# Design review: an antibody Fv against a RelE/StbE toxin

Target, a bacterial RelE/StbE replicon stabilization toxin: MTWTVEWDDRARRELRQLDQQVQRDVLKYFSGRIATGKDPRSFGKPLQHELQGLWRYRIGNYRAICHIDNDHLVVLVVAIGHRRQVYQ

Starting Fv: VH: EVQLLESGPELVRLGASVKVSCKASGYTSHIDVLYWVKQSHGKSLEWIGYIGEVNGGTSYNQKFKGKATLTVDKSSSTAFMHLNSLTSEDSAVYYCARLVYDFVDDTYLFYWGQGTSVTVSS VL: DIVMTQAAPSVPVTPGESVSISCRSSKSLVDSDGNTQLYWFLQRPGQSPQLLIYRGSNRASGVPDRFSGSGSGTAFTLRISKVEAEDVGVYYCMQNYNEPLTFGGGTKLDVK

A model of the two together, with the target as the first chain:
Amino acid sequence: MTWTVEWDDRARRELRQLDQQVQRDVLKYFSGRIATGKDPRSFGKPLQHELQGLWRYRIGNYRAICHIDNDHLVVLVVAIGHRRQVYQ
Amino acid sequence: EVQLLESGPELVRLGASVKVSCKASGYTSHIDVLYWVKQSHGKSLEWIGYIGEVNGGTSYNQKFKGKATLTVDKSSSTAFMHLNSLTSEDSAVYYCARLVYDFVDDTYLFYWGQGTSVTVSS
Amino acid sequence: DIVMTQAAPSVPVTPGESVSISCRSSKSLVDSDGNTQLYWFLQRPGQSPQLLIYRGSNRASGVPDRFSGSGSGTAFTLRISKVEAEDVGVYYCMQNYNEPLTFGGGTKLDVK
Repeated sequence: MTWTVEWDDRARRELRQLDQQVQRDVLKYFSGRIATGKDPRSFGKPLQHELQGLWRYRIGNYRAICHIDNDHLVVLVVAIGHRRQVYQ
Repeated sequence: EVQLLESGPELVRLGASVKVSCKASGYTSHIDVLYWVKQSHGKSLEWIGYIGEVNGGTSYNQKFKGKATLTVDKSSSTAFMHLNSLTSEDSAVYYCARLVYDFVDDTYLFYWGQGTSVTVSS
Repeated sequence: DIVMTQAAPSVPVTPGESVSISCRSSKSLVDSDGNTQLYWFLQRPGQSPQLLIYRGSNRASGVPDRFSGSGSGTAFTLRISKVEAEDVGVYYCMQNYNEPLTFGGGTKLDVK
């Protein structure tokens, strides 16, 4: 069984606003772990209560929120965010 | 800063229905989770339910199942609460409140609308 | 359901004094991540509630530092130092640990 990663429109726009190296790192984070057949819930943190069904992932200084559809084996990325960066 | 603007006061008859709206303004993102809360005169606050914009899910206090129906129109950033089969016990101020989860810092913000007064008369 | 109890329905206070408002829950509000799911709201006369404290002790943005929350487990305190006239209103605790979300009965701060 193979998990797929999907991006909603908001998350896709948020991703595109990041530096290109960060975009690659984020995409590699998900593709690398899923390509090994790893269950996406094994490397994320479930949210509770009114946010149930959402999972928080740590990607360096970035955080991603995903909806996990276990029935269709889909990881839907719904938001991505970053702590303040220091430019050179 | 986020502001929630609720629809105006409603005077309705026993057995009728009412639809209260809650529009978000003053921010650039969609509503994540919207709560509805009832406050009867001189009484504490009661949670009715919430609707999550991101996951599309609803949750209701069992006391309000069958009484309240929660919906969201994402295109207008407006949430709605429909109350059916109104009785005098439904007379109250109804608040919407928005939970904003900052997933980077794992923190919460909570904003309230101004309240909608619903008065049920015979 | 988790019962939230505010034993004092009102507390008289003189401007400039400090006051504490108590809240107790029927069950521990500490979640599996160690977070306390306890919130404090102020409802001033004729206004909607306003968040003061989230997760037991964290002040919401724009809330003066004279407001502080403490406690964990099942016993919680909101402390207001140097009470001002605009602090009049009803203070509610709320738990967000389990559904249904529940509020305390409220404590009216009677500022004289």

The site spans the target's Lys45–Gly53 loop, a neighboring strand surface that includes Leu54, Arg56, Arg63, Ile65 and Ala79–His82, and the loop that follows. Binder residues carry HC or LC for heavy or light chain, and numbering is sequential along each chain. All structures and outcomes here are computed, so each verdict reflects a prediction rather than a measured affinity.

## HC Val54→Gly and LC Asp33→Asn

In the starting Fv, HC Val54 rests against target Leu54, and LC Asp33 forms a salt bridge with target Lys45. The pair is evaluated for its effect on binding, and the computed call is strongly unfavorable. No reliable pose emerges. Losing either the hydrophobic contact or the charge could be responsible, and the starting Fv remains the current lead.

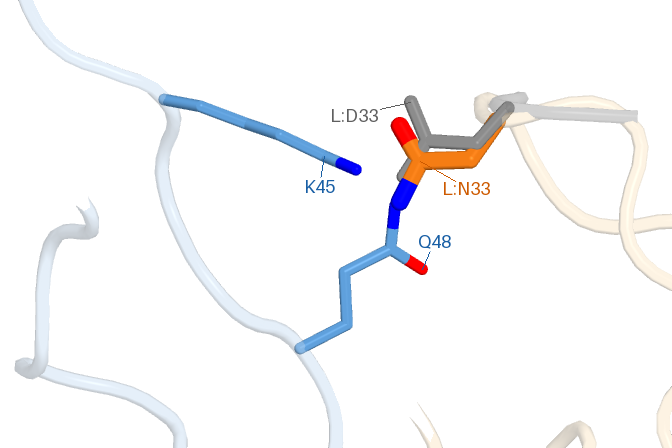
LC Asp33→Asn, laid onto the earlier pose near target Lys45 and Gln48, with the old side chain gray, the new one orange and target residues blue. Dashes in these pictures mark polar contacts in a single prediction; the text goes by what most predictions agree on, which may be fewer bonds.

## HC Asn55→Ile and HC Phe110→Met

Neither HC Asn55 in CDR-H2 nor HC Phe110 in CDR-H3 touches the target consistently. Predicted engagement of the target intensifies, and this candidate becomes the current lead. HC Ile55 meets target Leu54, while HC Met110 makes no lasting contact. Pairing two aliphatic side chains is a plausible source of the gain, though neither mutation is tested alone.

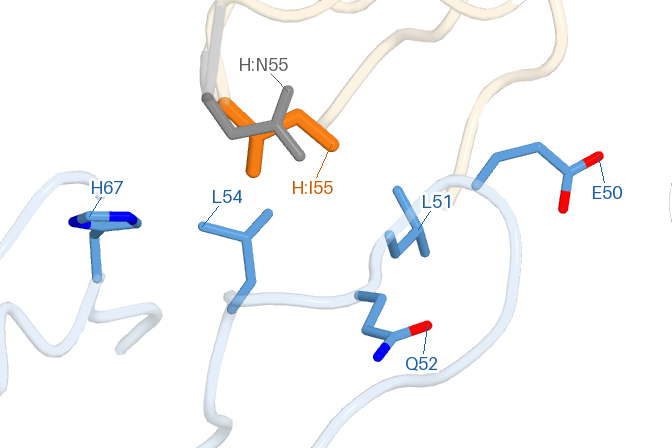
HC Asn55→Ile with target Leu51, Leu54 and His67.

## HC Phe103→Trp

HC Phe103 in CDR-H3 lies against target Arg63, Ile65 and Ala79–Gly81, and its backbone hydrogen-bonds to target Arg56. Following the mutation, the modelled complex shows severely impaired binding. The Fv cannot be placed with confidence; the indole may be too large for this patch.

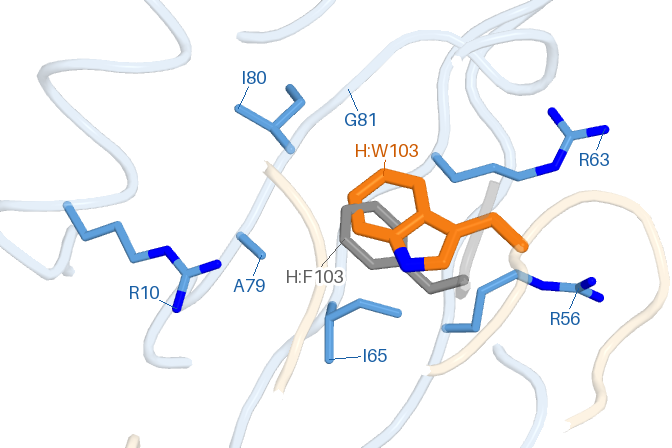
HC Phe103→Trp with target Arg56, Arg63, Ile65 and Ala79–Gly81.

## LC Leu101→His

LC Leu101 in CDR-L3 has no stable contact with the target. With histidine there, the binder is predicted to hold the target more firmly, and the mutation is kept. LC His101 reaches target Glu50, LC Asp31 gains contact with target Gln48, and LC Tyr97 makes a backbone hydrogen bond to target His49. A polar ring probably suits the nearby carboxylate better than leucine does.

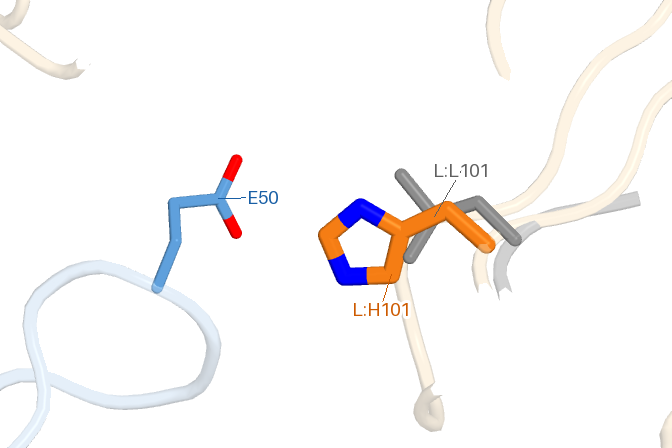
LC Leu101→His with target Glu50.

## HC Tyr35→Phe and LC Ser32→Gly

HC Tyr35 hydrogen-bonds to target Glu50, and LC Ser32 to target Gln48. Removing both hydroxyls is likely a major setback for predicted binding. HC Phe35 still touches Glu50, but both bonds vanish, and other contacts along the target's Gln48–Glu50 stretch go too. This loop appears to need polar partners, though the two losses cannot be weighed separately.

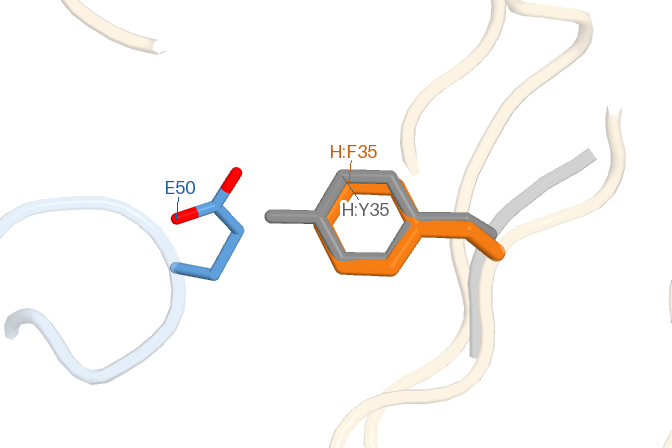
HC Tyr35→Phe with target Glu50.

## HC Val33→Ile and HC Phe103→Leu

HC Val33 in CDR-H1 touches target Glu50, while HC Phe103 covers the strand patch. With these mutations, predicted affinity falls sharply. HC Ile33 adds contact with target Leu51, but HC Leu103 no longer reaches target Ile80, and the backbone bonds from HC 103 and 104 to target Arg56 disappear. Leucine may fill the patch less well than a flat ring, or the isoleucine may crowd the loop.

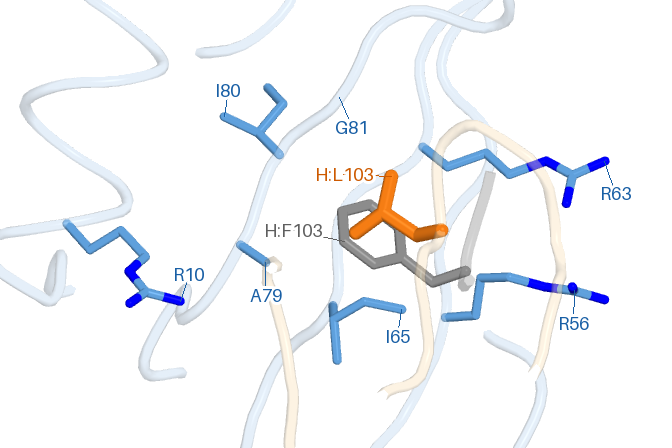
HC Phe103→Leu with target Arg56, Arg63, Ile65 and Ile80.

## HC Asp102→Gly

HC Asp102 in CDR-H3 has no regular partner on the target. Glycine is evaluated there, and the computed call is strongly unfavorable. It only grazes target Gln85 and Tyr87, while HC Tyr101 loses target Leu47 and HC Phe103 loses its bond to target Arg56. New contacts elsewhere do not compensate. Glycine's flexibility may unsettle the loop that positions both aromatics.

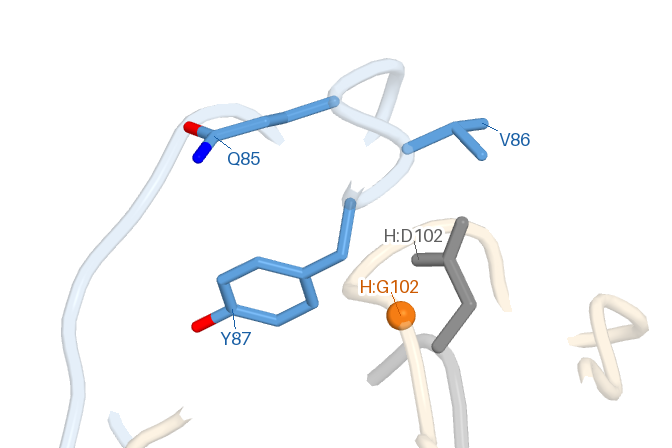
HC Asp102→Gly with target Gln85, Val86 and Tyr87.

## HC Gly52→Asn and HC Val104→Leu

HC Gly52 in CDR-H2 makes no consistent contact; HC Val104 lies along target Gly81–Arg83, with a backbone bond to target Arg56. Modelled engagement intensifies, making this the current lead. HC Asn52 hydrogen-bonds to the backbone of target Glu50. HC Leu104 touches target Gly81 and Arg84, pairing backbone to backbone with the latter. HC Asp102 also gains a salt bridge to that arginine, and HC Asp105 meets it and target Val86. Both the added amide and the reseated CDR-H3 could contribute.

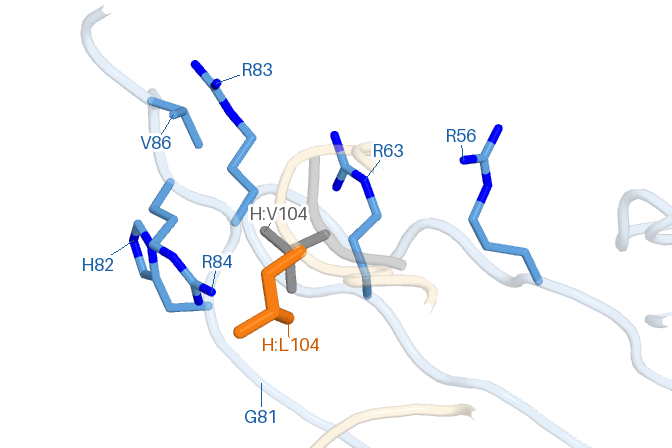
HC Val104→Leu with target Arg56, Gly81–Arg84 and Val86.

## HC Ser29→Asn and HC Val54→Ala

HC Ser29 bonds through its backbone to target Arg10, and HC Val54 touches target Leu54 and Val78. Following both mutations, the complex shows essentially unchanged predicted binding, so the current lead stands. The Arg10 bond survives, as suits a backbone contact, and HC Ala54 still reaches target Leu54. Contacts with target Arg84 lapse as HC Leu104 meets target Arg63, suggesting that they are replaceable.

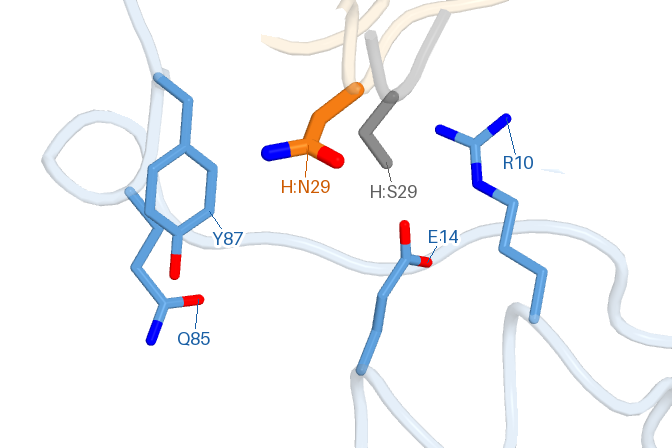
HC Ser29→Asn with target Arg10, Glu14, Gln85 and Tyr87.

## LC Arg59→Lys

LC Arg59 in CDR-L2 has no persistent target contact. With lysine, the binder is expected to hold the target about as firmly, and the mutation is not adopted. Lysine also finds no partner, although HC Asp105 loses target Val86. Conserving a charge outside the interface probably changes little.

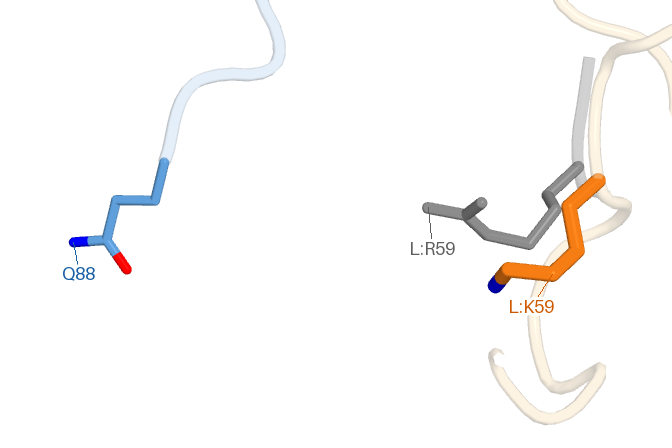
LC Arg59→Lys with target Gln88.

## HC Phe103→Val and LC Asp31→Tyr

HC Phe103 covers target Arg63, Ile65, Ala79 and Ile80; LC Asp31 touches target Gln48 and hydrogen-bonds to target His49. The pair is likely a large setback for modelled binding. With no dependable pose, the cause is uncertain: valine may underfill the strand patch, and tyrosine may be too bulky beside the loop.

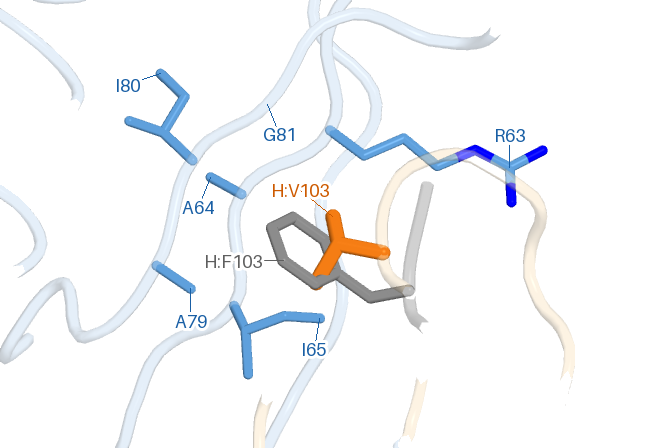
HC Phe103→Val with target Arg63–Ile65 and Ala79–Gly81.

## HC Val33→Tyr

HC Val33 sits against target Glu50. With tyrosine there, computed affinity falls steeply. HC Tyr33 bonds to the Glu50 backbone and touches target Leu51, but HC Asn52 loses its own bond to that backbone, and HC Ile55 leaves target Leu54. The ring seems to gain its contacts by displacing CDR-H2.

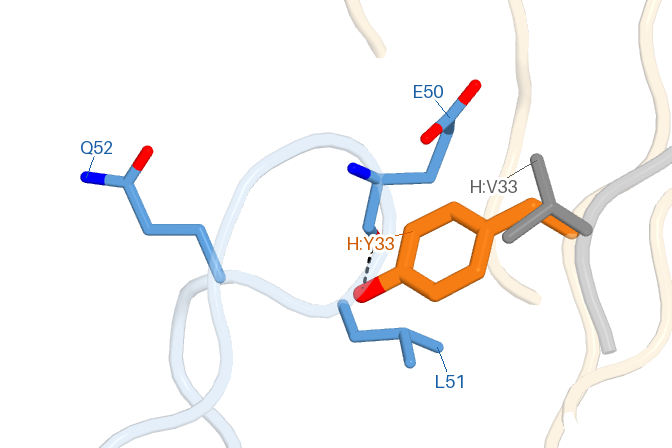
HC Val33→Tyr with target Glu50, Leu51 and Gln52.

## HC Val33→Tyr and LC Asn96→Ser

HC Val33 and LC Asn96 both meet target Glu50, the asparagine through a hydrogen bond; its backbone also bonds to target His49. On evaluation, the predicted effect on binding is strongly unfavorable. LC Ser96 keeps only the Glu50 bond, and HC Tyr33 bonds to the backbone of target Leu51 and Gln52. Target Glu50 gains HC Tyr108 but loses contacts with HC Tyr35, Tyr50 and Asn52. Serine fails to rescue the tyrosine, which again appears to disturb the fit.

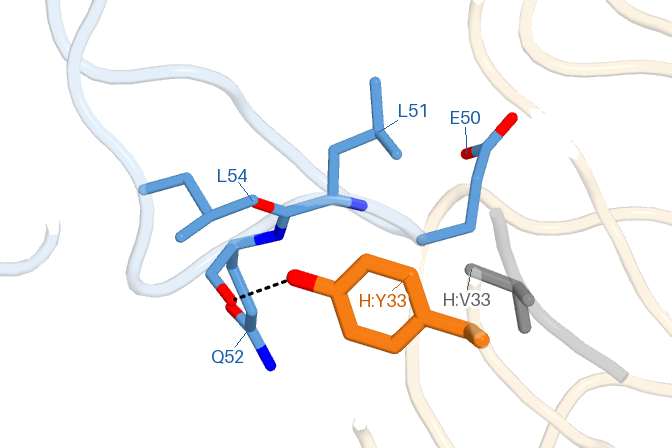
HC Val33→Tyr with target Glu50–Gln52 and Leu54.

## HC Leu104→Asp and LC Tyr97→Thr

HC Leu104 contacts target Gly81 and Arg84, while LC Tyr97 lies against target His49 and makes a backbone bond to it. Predicted engagement wanes markedly. HC Asp104 touches Arg84 without a salt bridge or the backbone bond, and LC Thr97 only brushes His49. Reduced packing at either site could explain the drop; opposite charges in proximity do not necessarily pair.

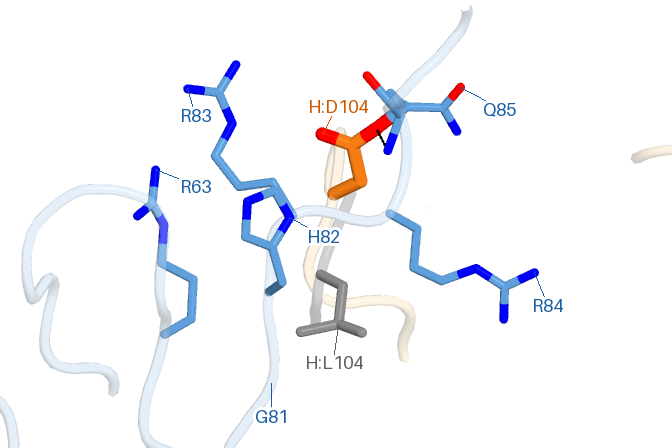
HC Leu104→Asp with target Arg63 and Gly81–Gln85.

## HC Thr107→Glu and LC Arg59→Leu

HC Thr107 skims target Val86, and LC Arg59 has no regular contact. Following these mutations, the modelled complex shows impaired binding. Neither new residue engages the target, yet HC Leu104 and Asp105 lose target Arg84. Another charge may perturb the already acidic CDR-H3, but similar losses are tolerated in the HC Ser29→Asn, Val54→Ala candidate, so the contacts do not fully explain this.

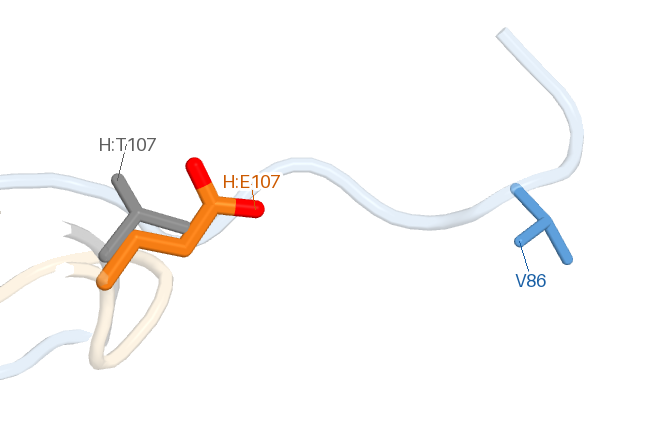
HC Thr107→Glu with target Val86.

## HC Tyr108→Phe

HC Tyr108 in CDR-H3 rests on target Leu51. With phenylalanine, the binder is predicted to hold the target about as firmly, and the current lead stays. The contact persists, suggesting that the ring matters more than the hydroxyl.

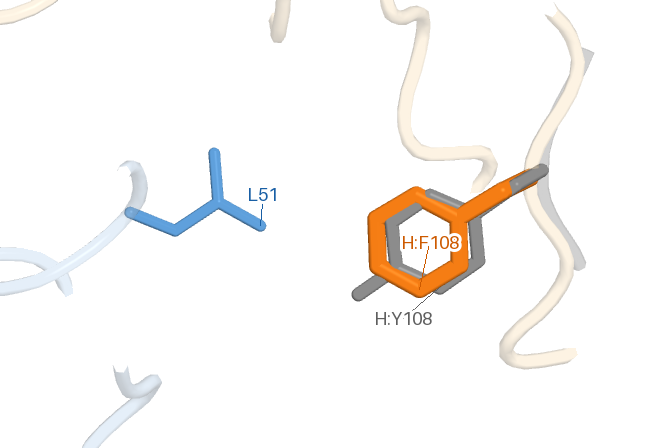
HC Tyr108→Phe with target Leu51.

## HC Val54→Ile

HC Val54 touches target Leu54 and Val78. Isoleucine is likely a wash for predicted binding and is not retained. It keeps both partners, while HC Ile55 loses target His67. The extra carbon apparently adds little on this hydrophobic surface.

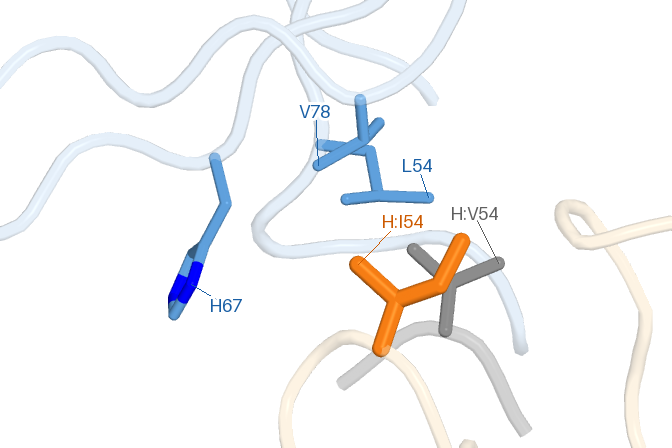
HC Val54→Ile with target Leu54, His67 and Val78.

## The resulting design and its interface

The best design carries HC Gly52→Asn, Asn55→Ile, Val104→Leu and Phe110→Met, plus LC Leu101→His. Its predicted binding is far better than the starting Fv's, and its interface is modelled with confidence.

Final Fv: VH: EVQLLESGPELVRLGASVKVSCKASGYTSHIDVLYWVKQSHGKSLEWIGYINEVIGGTSYNQKFKGKATLTVDKSSSTAFMHLNSLTSEDSAVYYCARLVYDFLDDTYLMYWGQGTSVTVSS VL: DIVMTQAAPSVPVTPGESVSISCRSSKSLVDSDGNTQLYWFLQRPGQSPQLLIYRGSNRASGVPDRFSGSGSGTAFTLRISKVEAEDVGVYYCMQNYNEPHTFGGGTKLDVK

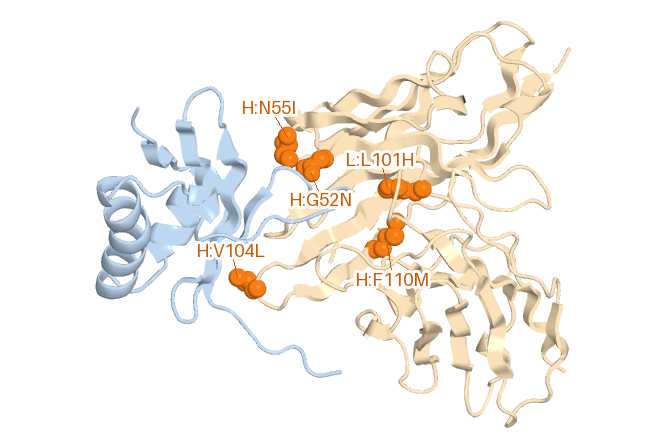
The whole final complex, with the target pale blue, the binder pale orange and side chains that differ from the start as orange spheres.

The predictions favor polar partners around the target's Gln48–Glu50 stretch: HC Tyr35 and Asn52, and LC Asp31, Ser32, Asp33 and Asn96, with LC Tyr97 against target His49. LC His101 is also favored, although its Glu50 contact is not evident in the final model.

On the target's strands, they favor hydrophobic side chains: phenylalanine at HC 103, leucine at HC 104 and isoleucine at HC 55. HC 54 tolerates alanine, valine or isoleucine, and HC 108 takes tyrosine or phenylalanine. Many of these preferences rest on paired mutations.

The clearest things to avoid, each tested alone, are tyrosine at HC 33, glycine at HC 102 and tryptophan at HC 103. Overall, the predictions favor adding contacts while preserving the shape of CDR-H3 and the hydrogen bonds around target Glu50.